# Side-chain swaps in an antibody Fv against a Pseudoalteromonas DUF2750 protein

The target is a DUF2750 domain-containing protein from Pseudoalteromonas.

Target sequence (residues named without a prefix): MSEHLERINDFVNQLKHSQQAFVLSSESGLLIAQSEFNDERDALLIWSSSEMAQQQCKGEWQHFNVIEINFDDVVDLLPHLREDELLIGLDLSDEQIAIELEADSLLEALSND

Starting Fv (H: for heavy, L: for light, each numbered sequentially): VH: QVQLQESGPGLVKPSETLSLTCTVSGFGINFFLWHWVRQAPGKGLEWLGVINPTRSTNYNTPFTSRLTISVDTSKNQFSLKLSSVTAADTAVYYCARGLTPLIQHWGQGTLVTVSS VL: EIVLTQSPDFQSVTPKEKVTITCRASQSVGTSLHWYQQKPDQSPKLLIKHATVLQSGIPSRFSGSGSGTDFTLTINSLEAEDAATYYCQQVLQFPLTFGQGTKLEIK

Co-folded model of the target and the binder:
Amino acid sequence: MSEHLERINDFVNQLKHSQQAFVLSSESGLLIAQSEFNDERDALLIWSSSEMAQQQCKGEWQHFNVIEINFDDVVDLLPHLREDELLIGLDLSDEQIAIELEADSLLEALSND
Amino acid sequence: QVQLQESGPGLVKPSETLSLTCTVSGFGINFFLWHWVRQAPGKGLEWLGVINPTRSTNYNTPFTSRLTISVDTSKNQFSLKLSSVTAADTAVYYCARGLTPLIQHWGQGTLVTVSS
Amino acid sequence: EIVLTQSPDFQSVTPKEKVTITCRASQSVGTSLHWYQQKPDQSPKLLIKHATVLQSGIPSRFSGSGSGTDFTLTINSLEAEDAATYYCQQVLQFPLTFGQGTKLEIK
Repeated sequence: MSEHLERINDFVNQLKHSQQAFVLSSESGLLIAQSEFNDERDALLIWSSSEMAQQQCKGEWQHFNVIEINFDDVVDLLPHLREDELLIGLDLSDEQIAIELEADSLLEALSND
Repeated sequence: QVQLQESGPGLVKPSETLSLTCTVSGFGINFFLWHWVRQAPGKGLEWLGVINPTRSTNYNTPFTSRLTISVDTSKNQFSLKLSSVTAADTAVYYCARGLTPLIQHWGQGTLVTVSS
Repeated sequence: EIVLTQSPDFQSVTPKEKVTITCRASQSVGTSLHWYQQKPDQSPKLLIKHATVLQSGIPSRFSGSGSGTDFTLTINSLEAEDAATYYCQQVLQFPLTFGQGTKLEIK
């Protein structure tokens, strides 16, 4: 529980600091993966660093490209995830599954000072 | 609230180019798949093509030589051009949106008639 | 190209009855199949996503089932407002394709 919140806070702080995040894109749009916790939900995957995102461009995802998006793009995107009933998944790596949360929860965290 | 509105001429002459614009309001255009779908009178839905966030396109096979889909980010619009039209291209044309190939939102549709 | 064949093309139905519409794909699409409702002179509306998941705001009398090549849309207690044309769509691969449609009318 506290590790989950800490990873969310780390992502939020990194995004606020760097003013950028990263997603994977292909001809079929942005990378959406099935939720690890609810097989009727999907999540948009997003990364705090380009290096993390690039490490995932392998196997079934080898055809994806890393796309940089800025802070304002993330804020603009989040209401559309809610509208499409998508979760957001943060910082998936080979060592850790993505931290999944509702788009509105991330939007609220980004809006706080 | 997502709003998609098709616009363009309702009548196009055979052999000319059908040109439509979809205006997007309520948010920016950059992260979505933008589709065009048409429906001839009394017929079913026909997917025409899509443009993705990196501006690559996929077109339905019969249209690959005649169809162009493009984006104008400054006007928050995307467009359809279909060249060399015939009466068979008479249809209601819909613009549509999704984050994935799943279409979540549709425009209202605009009838285009191809006639002399 | 993946062809989707719906059955029936047309059905006249009585309110309160159970209605079943099928969609058959020419090759497996997994669960990358969606159902749309289109009322006369209106845009299509998403009903069921991923074969089985009811879209938010859609009445619970609608349900979807199937995977692979055989899919079913069910309306468990038909309402008069359900008179419409229904389409399945596959999104597993380009070109994206629709079924030919199934028109439901009220008797």

Every structure and every effect on binding here comes from a computational model, and none has been measured.

## 1. H:Asn52 to Asp, H:Pro101 to Gln

In the starting Fv, our first reference, H:Asn52 in CDR-H2 rests against the target's Glu27, and H:Pro101 in CDR-H3 against Ser28. Swapping both is predicted to impair binding severely, and the model finds no reliable placement for the Fv. Aspartate may repel Glu27 and glutamine may crowd Ser28, but the two effects cannot be separated.

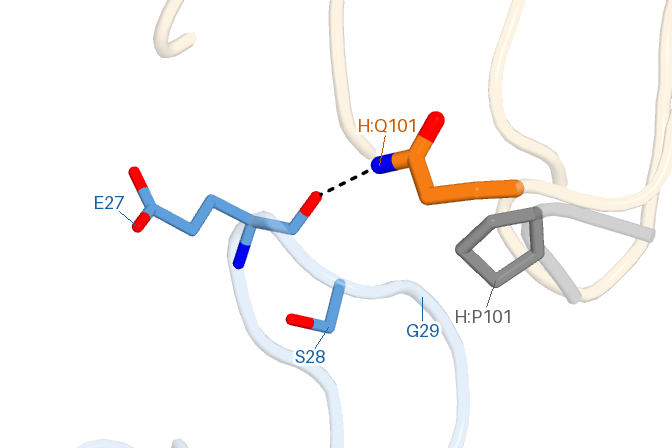
H:Pro101 to Gln beside Glu27, Ser28 and Gly29, with the old side chain gray, the new one orange and target residues blue. The close-ups each come from a single predicted structure, whose polar contacts are dashed; some don't hold up in repeat predictions, and the text doesn't count them.

## 2. H:Leu99 to Val, H:Pro101 to Lys

Both swaps are in CDR-H3, where H:Leu99 meets Leu86 and H:Pro101 meets Ser28. Predicted binding is much weaker, so the reference stays. There is no dependable complex to inspect, but valine could fall short of Leu86, and lysine may be too long for the space by Ser28.

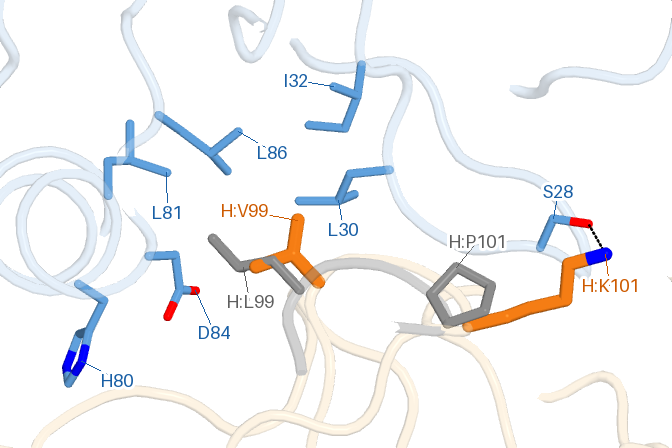
H:Leu99 to Val and H:Pro101 to Lys, with target residues including Ser28, Ile32 and Leu86.

## 3. H:Phe27 to His, H:Gln104 to His, L:His50 to Tyr

H:Phe27 in CDR-H1 lies against His80, H:Gln104 in CDR-H3 contacts Asp84, and L:His50 in CDR-L2 grazes Asp42. The set is predicted to be harmless but brings no gain, and is not kept.

The new histidines retain the old partners, the tyrosine finds no lasting contact, and the H:Gly28 backbone gains a hydrogen bond to Asp76. One flat ring can apparently stand in for another against His80.

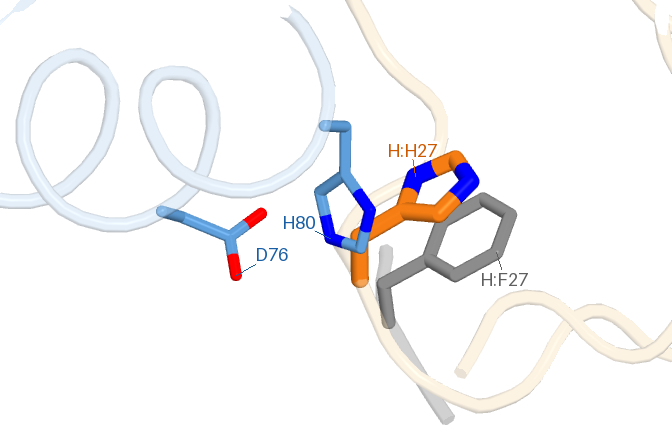
H:Phe27 to His near Asp76 and His80.

## 4. H:Phe27 to Leu, L:Phe94 to Glu

Here two aromatic rings are replaced: H:Phe27 at His80, and L:Phe94, which leans from CDR-L3 onto Glu27 and Ser28. By the model, this design is far less likely to bind, and it is dropped. No clear binding geometry emerges. An acid facing Glu27 is a plausible cause, though losing either ring could also matter.

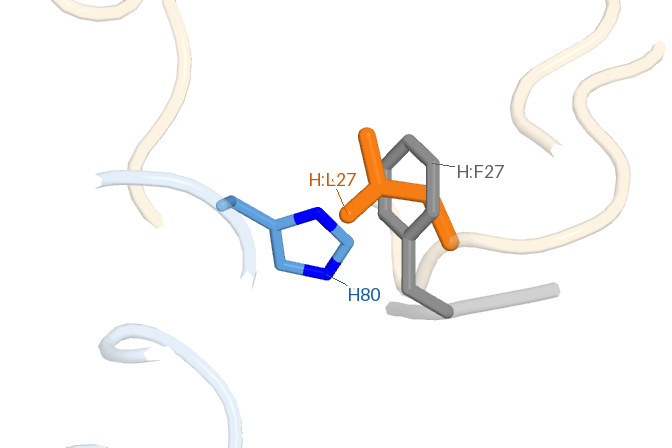
H:Phe27 to Leu next to His80.

## 5. H:Leu99 to Ser, H:Pro101 to His, H:Gln104 to Lys

These CDR-H3 residues touch Leu86, Ser28 and Asp84, respectively. Changing them together is predicted to be very harmful, leaving the reference in place and the complex poorly defined. Lysine should suit the acidic Asp84, so the likelier problems are serine's lack of hydrophobic surface and histidine's bulk near Ser28.

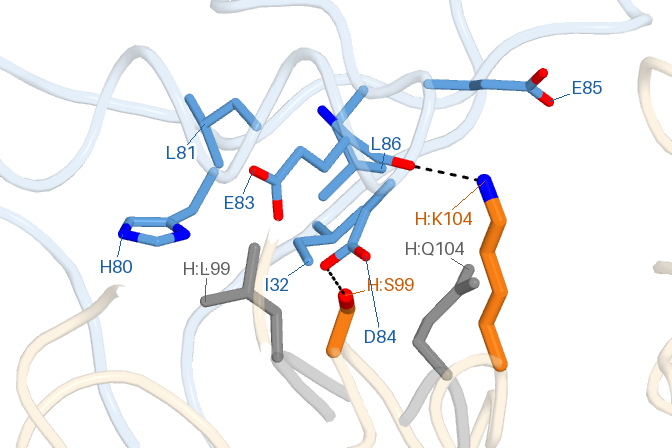
H:Leu99 to Ser and H:Gln104 to Lys, with target residues including Ile32, Asp84 and Leu86.

## 6. H:Phe31 to Trp, H:His105 to Asn

H:Phe31 in CDR-H1 covers a patch formed by Ile69, Asp73 and Leu77, while H:His105 in CDR-H3 only brushes Glu83 and Asp84. The pair is predicted to improve binding, and this design becomes the reference.

Tryptophan sits on the same patch, H:Asn105 has no consistent partner, and H:Leu99 picks up Ile32. The larger indole ring probably buries more of this partly hydrophobic surface between strand and helix, although the swap at H:105 may contribute too.

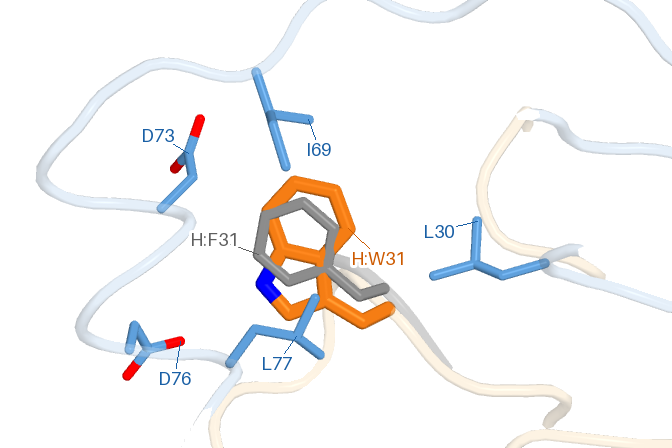
H:Phe31 to Trp among Leu30, Ile69, Asp73, Asp76 and Leu77.

## 7. H:Asn52 to Val, H:Gln104 to Arg

In the new reference, H:Asn52 still contacts Glu27, and H:Gln104 just reaches Asp84. With both swapped, predicted binding is weaker, and the design is set aside.

Valine stays against Glu27. Arginine lies along Glu83 and Asp84, with a hydrogen bond to the Glu83 backbone and a salt bridge to Asp84. Other contacts shift: H:Trp31 trades Leu77 for Ile67, and H:Leu99 loses Ile32. Arginine's interactions look favorable, so the cost may come from those shifts or from putting a branched, nonpolar valine against a polar loop.

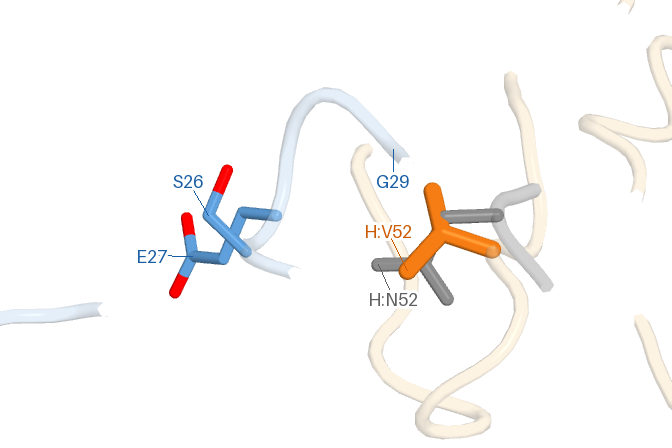
H:Asn52 to Val beside Ser26, Glu27 and Gly29.

## 8. H:Gly26 to Glu, H:Leu33 to Phe, H:Leu99 to Gln

In CDR-H1, H:Gly26 skims His80 and H:Leu33 sits against Ser28 and Gly29. H:Leu99 contacts Ile32 and Leu86. The combination is predicted to impair binding greatly and is discarded. The model cannot settle on a complex, perhaps because phenylalanine crowds the target loop or because glutamine brings a polar amide between hydrophobic residues. The glutamate's share is unknown.

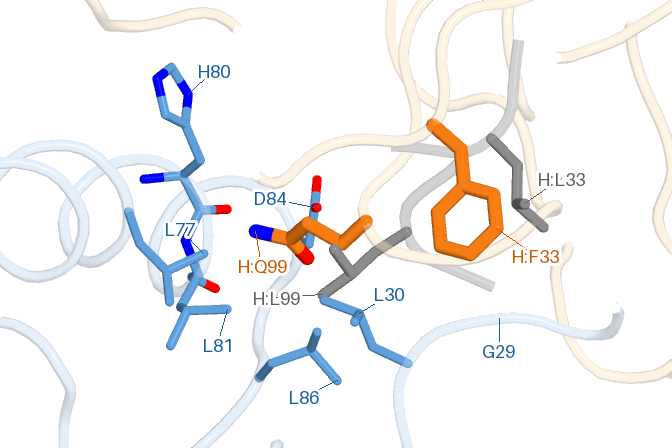
H:Leu99 to Gln and H:Leu33 to Phe, with target residues including Gly29, Leu30, Leu81 and Leu86.

## 9. H:Asn52 to Tyr, L:Gln55 to Tyr

Tyrosines replace H:Asn52, which touches Glu27, and L:Gln55, a CDR-L2 residue in marginal contact with Glu85. The model makes this Fv much less likely to bind, so the reference holds. With no trustworthy arrangement to examine, one guess is that a large ring does not fit beside Glu27, but the light-chain swap could also be responsible.

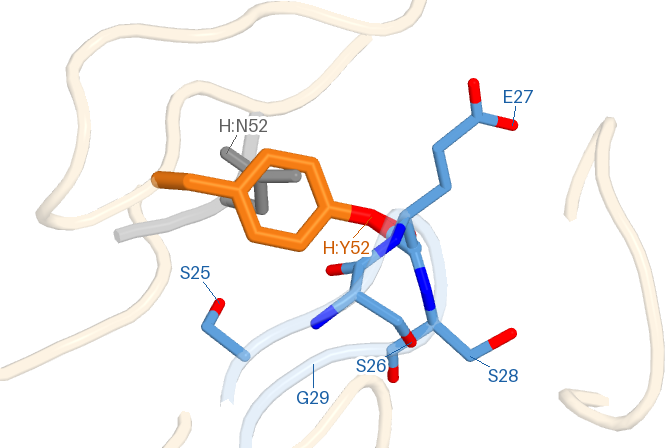
H:Asn52 to Tyr by the target stretch from Ser25 to Gly29.

## 10. L:Gln93 to Asn

L:Gln93 in CDR-L3 has no persistent contact with the target. Predicted binding is essentially unchanged by shortening it, and the swap is not carried forward. Asparagine finds no partner either, as one might expect for a conservative change outside the contact surface.

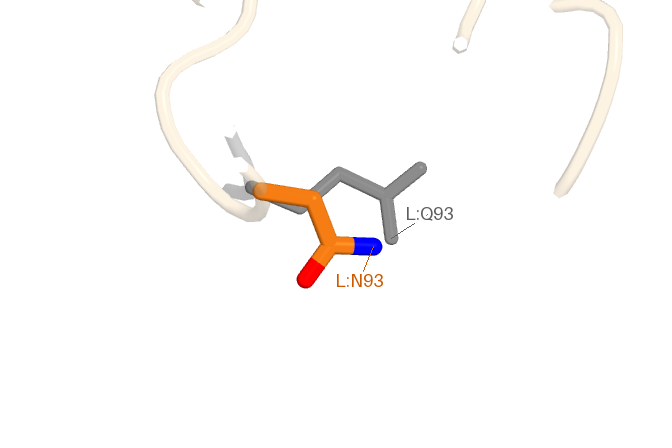
L:Gln93 to Asn, with no target residue near enough to draw.

## 11. H:Leu33 to Phe, H:Leu99 to Tyr, L:Phe94 to Gln

H:Leu33 and L:Phe94 together contact the loop from Glu27 to Gly29, while H:Leu99 lies against Ile32 and Leu86. These swaps are predicted to be very harmful, and none is kept. The Fv's placement becomes uncertain. Rings may be too bulky at the two leucine sites, and glutamine gives up the broad face that L:Phe94 offers the loop.

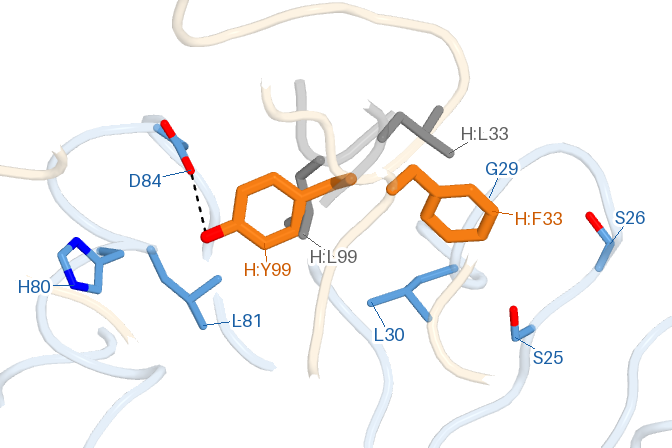
H:Leu99 to Tyr and H:Leu33 to Phe, with target residues including Gly29, Leu30, Leu81 and Asp84.

## 12. H:Pro101 to Asn, H:Gln104 to Arg, L:His50 to Asn

In the reference, H:Pro101 rests on Ser28, H:Gln104 lightly touches Asp84, and L:His50 hydrogen-bonds to Asp42. Predicted binding is stronger with these swaps, and all three pass into the new reference.

H:Asn101 adds a hydrogen bond to Ser28, which proline's side chain cannot make. H:Arg104 forms salt bridges with Asp84 and Glu85 and hydrogen bonds to the backbone of Glu83 and Asp84. Nearby, H:Asn105 now hydrogen-bonds to Glu83. On the other hand, L:Asn50 only grazes Asp42, and L:Lys49 loses its salt bridge to Glu85.

The gain plausibly comes from a compact polar group at Ser28 and a positive charge at the acidic end of the helix. Arginine also appears in design 7, so it does not guarantee a gain.

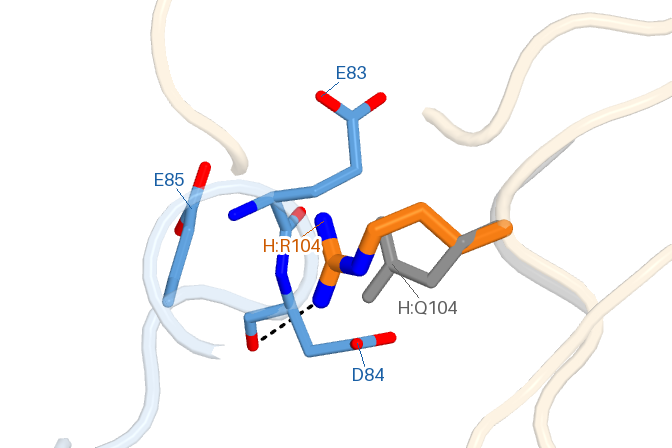
H:Gln104 to Arg alongside Glu83, Asp84 and Glu85.

## 13. H:Leu33 to Phe

H:Leu33, which contacts Ser28 and Gly29, is now changed alone. This single swap is predicted to impair binding sharply, so leucine stays.

Phenylalanine keeps both partners and reaches Leu30 as well. Some contacts form elsewhere, but H:Trp31 loses Leu77, and H:Val2 and H:Arg104 each lose an interaction with Glu83. The ring may wedge the Fv into a poorer fit, which could also have contributed in designs 8 and 11. Touching more of the target is not necessarily better.

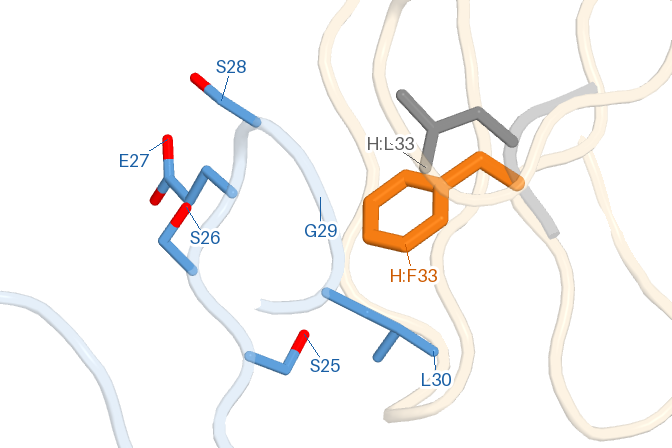
H:Leu33 to Phe against the target stretch from Ser25 to Leu30.

## 14. H:Phe32 to Met, H:Asn52 to Glu, H:Asn105 to Ser

H:Phe32 in CDR-H1 lies on Leu77 and His80 of the helix, H:Asn52 brushes Ser26 and Glu27, and H:Asn105 hydrogen-bonds to Glu83. The resulting design is less likely to bind, by the model, and is not adopted.

Methionine holds His80 but lets go of Leu77, glutamate puts a negative charge close to Glu27, and serine loses steady contact with the target. H:Arg104 also gives up Glu83 and Glu85. Each swap thus has a plausible cost, and none can be singled out.

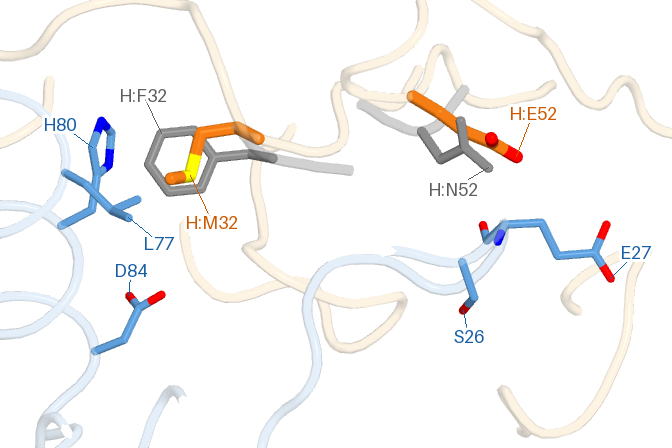
H:Phe32 to Met and H:Asn52 to Glu, with Ser26, Glu27, Leu77, His80 and Asp84.

## 15. H:Pro53 to Leu

H:Pro53 in CDR-H2 makes only glancing contact with Ser25. Leucine here is predicted to be helpful and joins the reference.

It settles against Gly29 and Leu30. Meanwhile H:Asn52 gains a hydrogen bond to the Glu27 backbone and H:Trp31 gains one to Asp76, although H:Arg104 loses its bond to the Glu83 backbone. As the only swap, leucine earns the credit. It probably fills space that proline cannot reach, and removing the proline ring may also let CDR-H2 adjust.

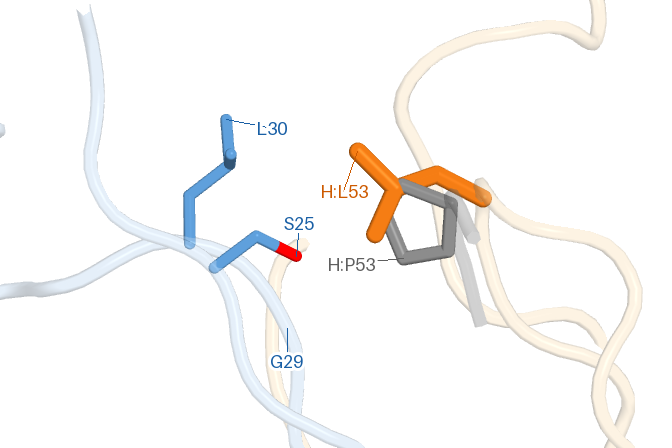
H:Pro53 to Leu near Ser25, Gly29 and Leu30.

## 16. H:Leu99 to Ser, H:Arg104 to Tyr

H:Leu99 now sits loosely among residues including Leu30, Ile32, Leu81 and Leu86, while H:Arg104 forms a salt bridge with Asp84. Replacing both leaves predicted binding far weaker, and the reference is retained.

No convincing complex is modelled. Tyrosine cannot supply arginine's charge, and serine would probably leave a hydrophobic hollow unfilled, so the leucine may matter more than its light contacts suggest.

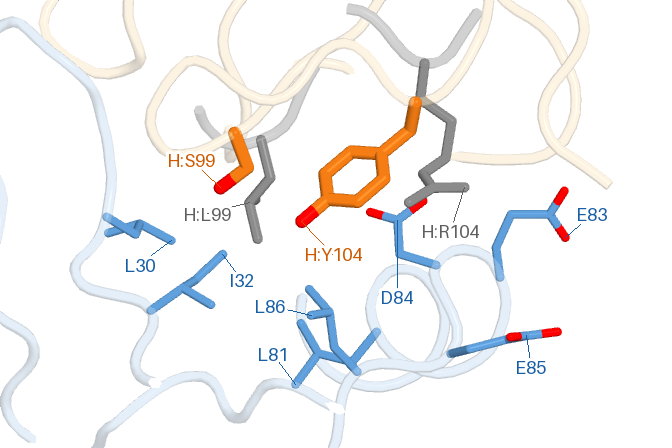
H:Leu99 to Ser and H:Arg104 to Tyr, with target residues including Leu30, Ile32, Asp84 and Leu86.

## 17. H:Asn101 to His

H:Asn101 nestles against Ser28 and hydrogen-bonds to it, including a backbone-to-backbone bond. Histidine is predicted to be very harmful, so asparagine remains.

The ring still touches Ser28 and hydrogen-bonds to it, but the bond between backbones is gone, as is the one from H:Asn52 to the Glu27 backbone. The larger side chain probably nudges the target loop out of position. A size limit would also fit the glutamine, lysine and histidine in designs 1, 2 and 5.

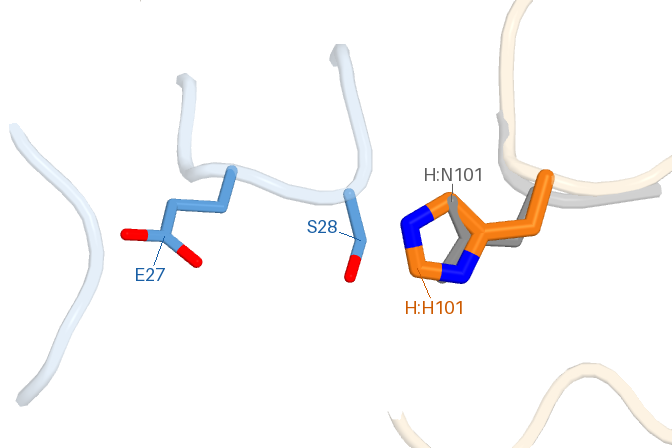
H:Asn101 to His beside Glu27 and Ser28.

## The final design and what this target wants

Design 15 is the best overall, with a confidently modelled interface and much stronger predicted binding than the start. It carries H:Phe31 to Trp, H:Pro53 to Leu, H:Pro101 to Asn, H:Gln104 to Arg, H:His105 to Asn and L:His50 to Asn.

Final sequence: VH: QVQLQESGPGLVKPSETLSLTCTVSGFGINWFLWHWVRQAPGKGLEWLGVINLTRSTNYNTPFTSRLTISVDTSKNQFSLKLSSVTAADTAVYYCARGLTNLIRNWGQGTLVTVSS VL: EIVLTQSPDFQSVTPKEKVTITCRASQSVGTSLHWYQQKPDQSPKLLIKNATVLQSGIPSRFSGSGSGTDFTLTINSLEAEDAATYYCQQVLQFPLTFGQGTKLEIK

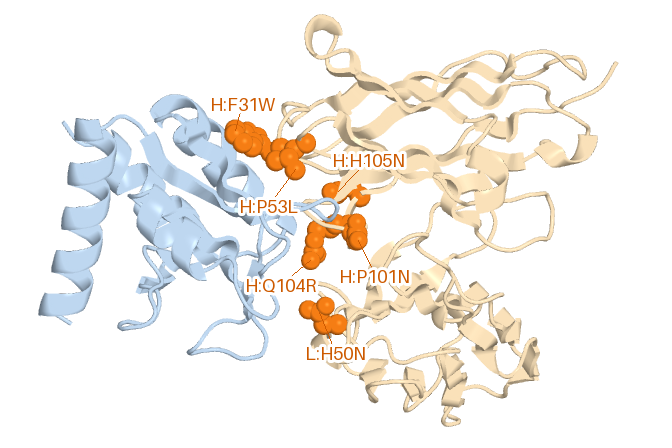
The whole final complex, with the target pale blue, the binder pale orange and side chains that differ from the start as orange spheres.

Along the loop from Glu27 to Leu30, the predictions favor a close fit of modest side chains: leucines at H:33 and H:53 for packing, and asparagines at H:52 and H:101 for hydrogen bonds, with L:Phe94 resting on Glu27. Single swaps support the choices at H:33, H:53 and H:101, while the advice for other sites rests on combined swaps and modelled contacts.

On the surface formed by Ile69 and the helix from Asp73 to His80, the predictions favor rings at H:27, H:31 and H:32, with tryptophan at H:31. The target's acidic residues are best met by positive charges and hydrogen-bond donors: H:Arg97 and H:Arg104 at Asp84, H:Asn105 at Glu83, L:Ser56 at Glu85, and L:Lys49 and L:Asn50 at Asp42.

The clearest thing to avoid is extra bulk at H:33 or H:101. The predictions also argue against acids facing Glu27, and against replacing H:Asn52 or the hydrophobic H:Leu99, since every design that does so is predicted to bind less well, though always with other swaps alongside.